Client: The target is Cystatin J from Cyanea capillata: LLPGGIRRMTDEEIQNDEILLTGVEFAVDKYNSDTNSRLIATNVISATVQVVAGFKYNALIELRPRLCVQDPKTKIATCPLRMNLPTKCSFTFLYQSWVPQKYSMLSTKCLRA

The starting minibinder is: NPGPDSAAARLLRRLLRQAPSERQRRALARLIRRAIRRGGEPEDFERALRHYRLLYGQLAAEEAAR

Co-folded model of the target and the binder:
Amino acid sequence: LLPGGIRRMTDEEIQNDEILLTGVEFAVDKYNSDTNSRLIATNVISATVQVVAGFKYNALIELRPRLCVQDPKTKIATCPLRMNLPTKCSFTFLYQSWVPQKYSMLSTKCLRA
Amino acid sequence: NPGPDSAAARLLRRLLRQAPSERQRRALARLIRRAIRRGGEPEDFERALRHYRLLYGQLAAEEAAR
Repeated sequence: LLPGGIRRMTDEEIQNDEILLTGVEFAVDKYNSDTNSRLIATNVISATVQVVAGFKYNALIELRPRLCVQDPKTKIATCPLRMNLPTKCSFTFLYQSWVPQKYSMLSTKCLRA
Repeated sequence: NPGPDSAAARLLRRLLRQAPSERQRRALARLIRRAIRRGGEPEDFERALRHYRLLYGQLAAEEAAR
């Protein structure tokens, strides 16, 4: 398609793109910090990628409150999902492998369900 | 050479045995192999579990609740 054009990722690409998935972790962590929230991502609904100086991702993410009992043995939180409506957020972030921090947030757009 | 069994690694292996679809089973296997390639430390498996949750969160949350 177009050089530097935005490309919709397939489900297989989403599952296997570690840069994307780590970027989503970054975006959620930053969003939580910026808004004093404790949300976790529970689904990557869709994503796009654009080759620029690096990779520019947009990911539509389903988020739910992390109001959960942490299992002390596994350090893994368990979350009842039925008590909270999911929030959907579109995160746009940039990955540049040569930059020490690697990820930067470009935009956040959230829609309450 | 992976380190001692971590709780995250044990949970991932349980989820792998109990995966409701072949697609999810293959995804779990890939995440586990990736964690081992990165060093097999508990943190590697915790990241793998977080990535599985990003992809299949309803199922991962239900499994962790058990």

Consultant: Every structure and outcome here is a computed prediction, not a laboratory measurement.

Client: Binder A7, in helix 1, rests against target T74. Hypothetically, would A7T make binding worse or better?

Consultant: Far worse, by prediction, with no reliable placement on the target. Threonine's branched side chain may crowd the contact or strain the helix.

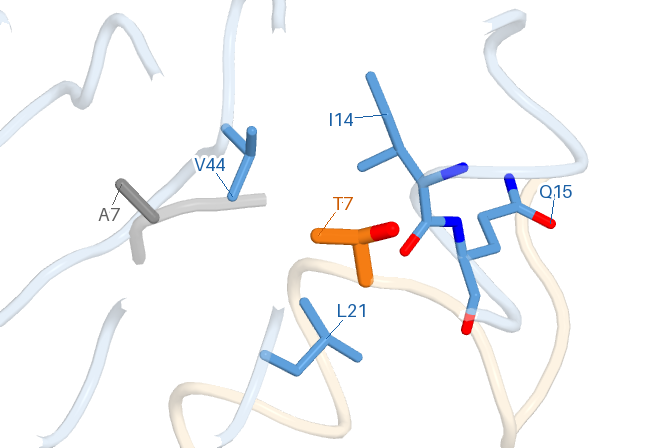
A7T with target I14, Q15, L21 and V44, showing the old side chain in gray, the new in orange and target residues in blue. Dashes in these pictures mark polar contacts in a single prediction; the text goes by what most predictions agree on, which may be fewer bonds.

Client: Binder R23, in helix 2, grazes target D11 and Q15; E46, in helix 3, has no steady partner. What's the outcome of R23N+E46Q?

Consultant: A predicted improvement, so both carry forward. N23 grazes target Q15, and binder R34 gains a hydrogen bond to target N16's backbone. Neither replacement's own contacts explain the gain.

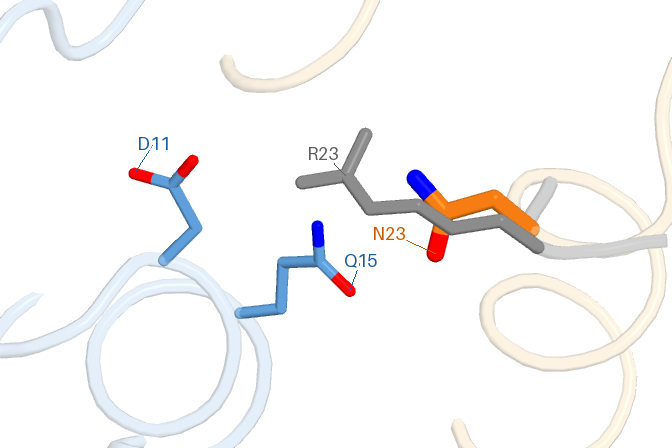
R23N with target D11 and Q15.

Client: Binder L16 has no steady contact, N23 grazes target Q15, L55 leans on target Q15 and L21, and Q58 pairs backbones with target T42. Would you expect L16Y+N23R+L55Y+Q58R to help?

Consultant: No, it should greatly hinder engagement. No dependable pose emerges. Tyrosine may be too bulky at 55, but no single replacement can be blamed.

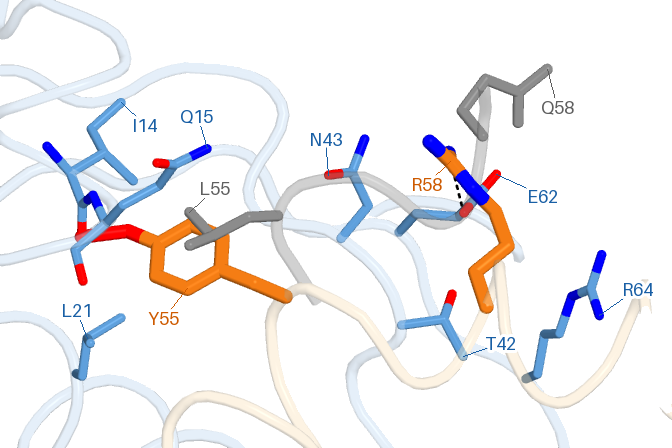
L55Y+Q58R with target Q15, L21, T42 and E62.

Client: Binder R38 forms a salt bridge with target E18, while L54 touches target V24 and pairs backbones with target N43. How would you classify R38M+L54T?

Consultant: Strongly affinity-reducing in the prediction, with no settled placement. Losing the charge, shortening the hydrophobic side chain, or both could be responsible.

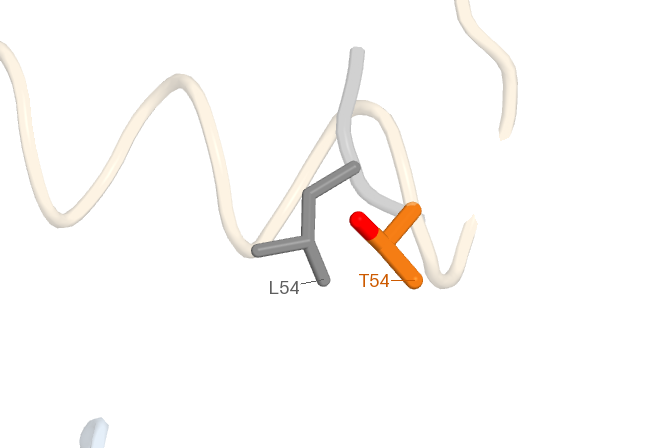
L54T, with no target residue close enough to draw.

Client: Which direction does binding move with R38H alone, at that helix 2 bridge to target E18?

Consultant: Sharply downward, as modelled, and the pose is uncertain. Histidine is shorter and mostly uncharged, which suggests the bridge needs arginine's reach and charge. Methionine cannot form it either.

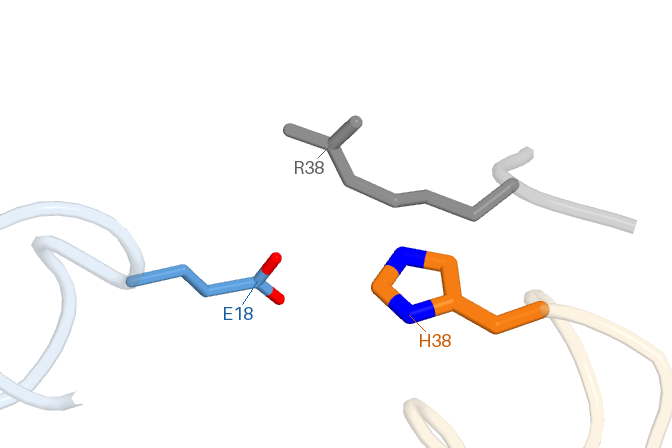
R38H with target E18.

Client: In binder helix 3, H51 sits against target L21 and E25, hydrogen bonding to the latter, while R53 brushes target A41 and T42. How does H51R+R53K change binding?

Consultant: It is predicted to erode binding severely, leaving no convincing pose. Arginine may not fit where the compact histidine ring does, though R53K could contribute.

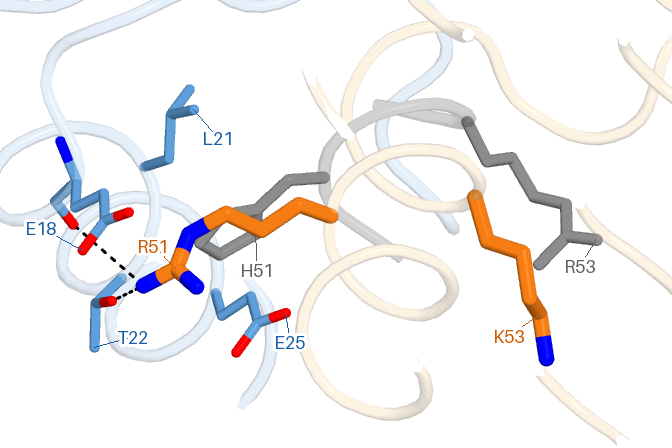
H51R+R53K with target E18, L21, T22 and E25.

Client: Binder Q58, in helix 4, shares a backbone hydrogen bond with target T42. Would Q58K make binding worse or better?

Consultant: Better, by prediction, and it joins the best design so far. The binder shifts, and K58 forms a salt bridge with target D11 and hydrogen bonds with target N43, V44 and I45. Binder L54 gains contact with target L21, while R34 loses its bonds to target N16 and E18. Lysine's flexible, charged tip plausibly suits the acidic side chains and backbone oxygens nearby.

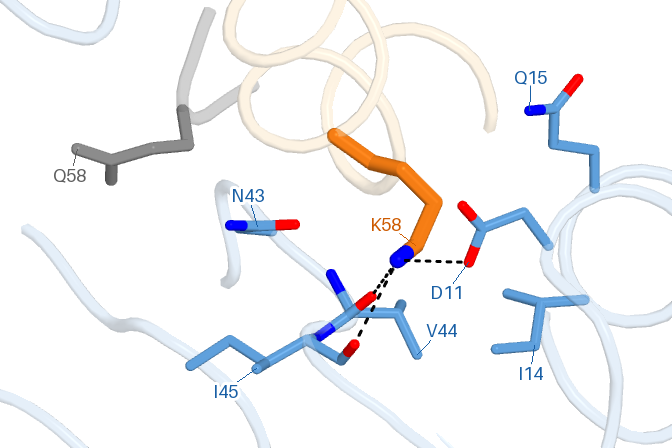
Q58K with target D11, N43, V44 and I45.

Client: With binder K58 now bridging to target D11, what's the outcome of K58F?

Consultant: A large predicted reduction. The pose moves again, and F58 lies against target I40, T42, C79 and L81. That packing apparently cannot make up for lysine's polar bonds.

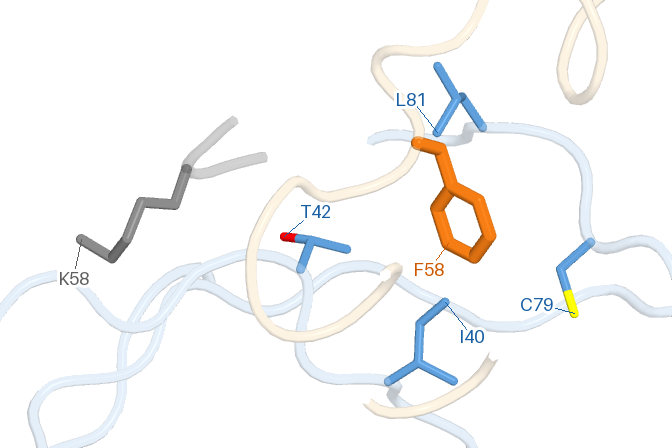
K58F with target I40, T42, C79 and L81.

Client: Binder Y56, in the loop before helix 4, rests on target I76. Would you expect Y56F to help?

Consultant: No, predicted engagement seems unaffected, so Y56 stays. In a shifted pose, F56 only skims target Q15 and T42, while binder A7 meets target T74 and I76. The hydroxyl appears dispensable.

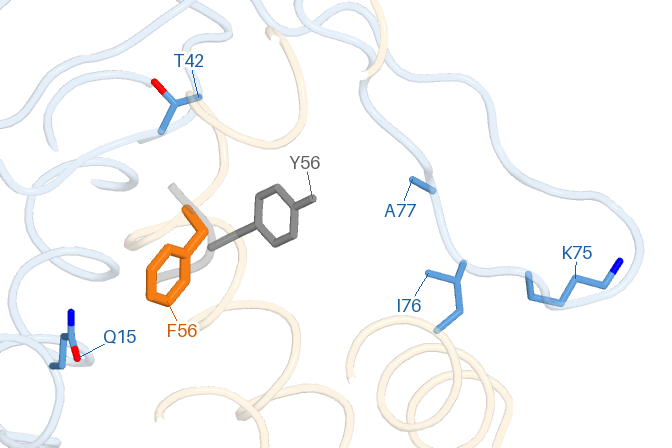
Y56F with target Q15, T42 and I76.

Client: Binder L54 touches target L21 and A41 and pairs backbones with target N43 and V44; K58 bridges to target D11. How would you classify L54A+K58R?

Consultant: Strongly affinity-reducing, as computed, with no reliable pose. Alanine probably gives up leucine's packing, and arginine may not fit lysine's site despite sharing its charge. This candidate cannot separate the two.

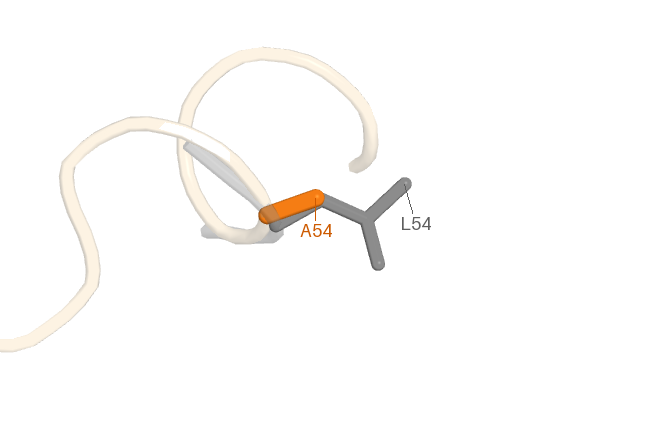
L54A, with no target residue close enough to draw.

Client: Binder N23 now has no steady contact. Which direction does binding move with N23R?

Consultant: Nowhere; the prediction stays about flat, and N23 remains. R23 finds no partner either. Binder R30 and R34 gain salt bridges to target E12 and E18, and L15 meets target K75, but L54 loses target L21. These changes may offset each other.

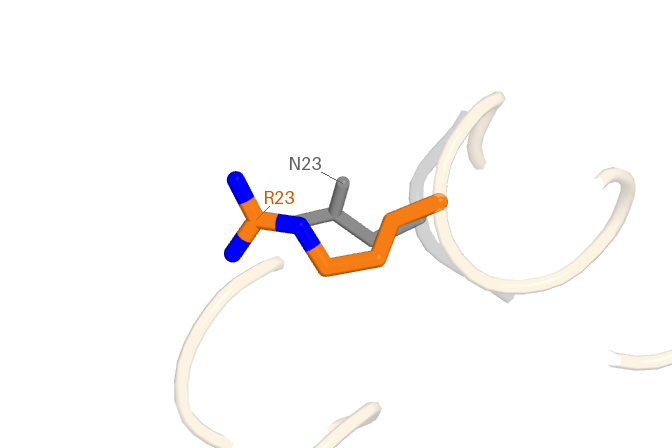
N23R, with no target residue close enough to draw.

Client: Binder L11, in helix 1, touches target P72, and N23 still lacks a partner. How does L11E+N23R change binding?

Consultant: It leaves predicted binding about as is, so the pair is not adopted. Neither new residue holds a contact. Binder R34 bridges to target E18 and L59 meets target Q15, while L54 loses target L21. Leucine's contribution at 11 seems minor.

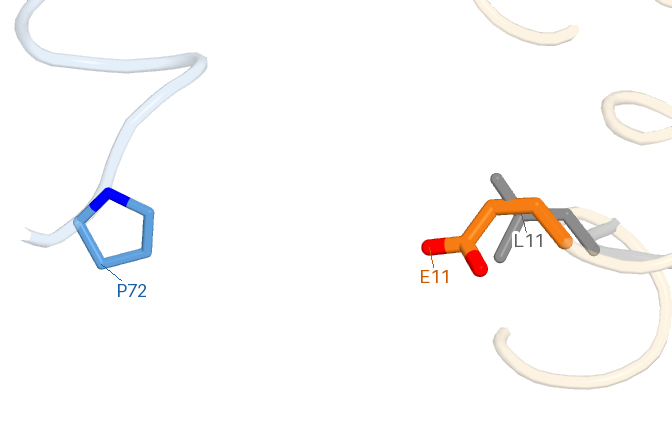
L11E with target P72.

Client: Binder H51 engages target L21 and E25, R53 touches target V69, Y56 touches target I76, and G57 pairs backbones with target T42. Would H51N+R53M+Y56V+G57Y make binding worse or better?

Consultant: Far worse, by prediction, with no trustworthy placement. Losing the histidine ring or glycine's backbone freedom could explain it, but neither is isolated.

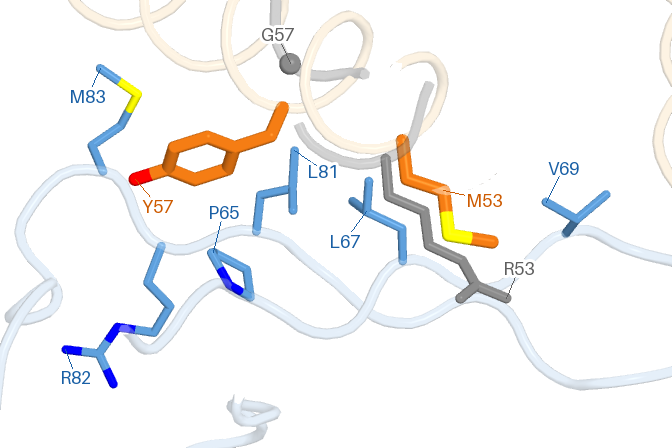
R53M+G57Y with target P65, L67, V69 and L81.

Client: Binder L11 and Y56 touch target P72 and I76, respectively, while L16 and N23 have no steady partners. What's the outcome of L11E+L16Y+N23R+Y56F?

Consultant: A predicted improvement, making this the best design so far. E11 and Y16 hold no contacts, R23 grazes target Q15, and F56 skims target Q15 and T42. Binder R34 regains its bond to target N16's backbone, and K58 settles against target T42 and E62. The benefit may therefore be indirect. Three of these replacements look neutral in earlier candidates, but that does not show that L16Y works alone.

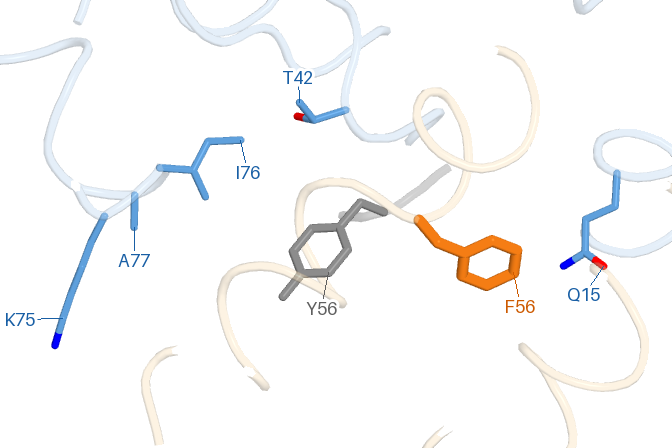
Y56F with target Q15, T42 and I76.

Client: Binder H51 engages target L21 and E25, L54 meets target V24 and N43, and L55 leans on target Q15 and L21. K58 now bridges to target E62, close to the like charge of target R64. Would you expect H51F+L54A+L55F+K58R to help?

Consultant: No, it should greatly hinder engagement, and no dependable pose remains. Phenylalanine cannot supply histidine's hydrogen bond, and resizing both leucines probably disrupts packing. Every candidate with R58 fares badly, though always alongside other replacements.

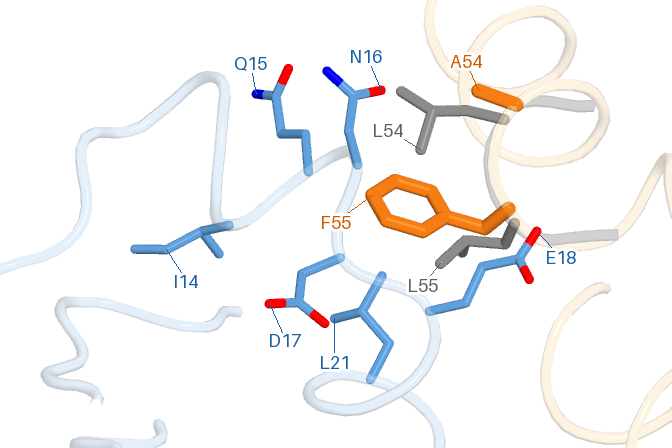
L54A+L55F with target I14, Q15, E18 and L21.

Client: Which design is best overall?

Consultant: The one carrying L11E+L16Y+E46Q+Y56F+Q58K, with position 23 back to arginine. It has a confidently modelled interface and is predicted to bind far better than the start: NPGPDSAAARELRRLYRQAPSERQRRALARLIRRAIRRGGEPEDFQRALRHYRLLFGKLAAEEAAR

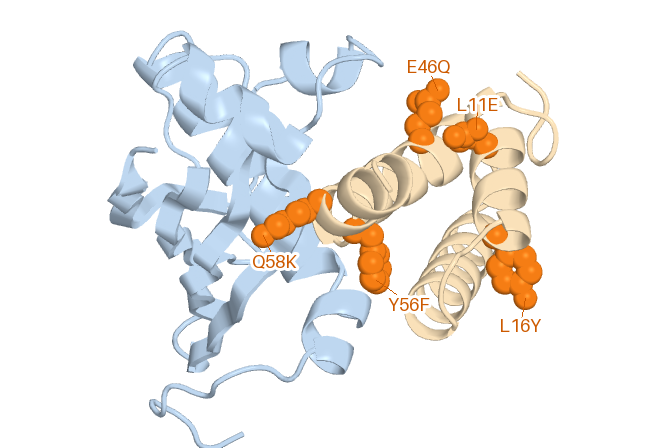
The final complex, with the target pale blue, the binder pale orange and side chains that differ from the start as orange spheres.

Client: What does this target want from a binder?

Consultant: The predictions favor positive side chains facing the target's acidic helix, with binder R38 at target E18 and R50 at target E25. Binder R30 and R34 add hydrogen bonds around target Q15 and N16. Beside them, binder H51 combines ring packing with a hydrogen bond, and leucines at 54 and 55 cover target V24, L21 and Q15. Binder L54, G57 and K58 pair backbones with the target strand at T42 and N43, and the lysine also reaches an acidic partner.

Single replacements support R38 and K58. Support for H51, L54, L55 and G57 comes from combined replacements, and for R30, R34 and R50 from contacts alone. Binder positions 11, 23 and 56 tolerate some change. The predictions disfavor threonine at 7, removing the charge at 38, phenylalanine at 58, and combinations that reshape 51, 54, 55 or 57.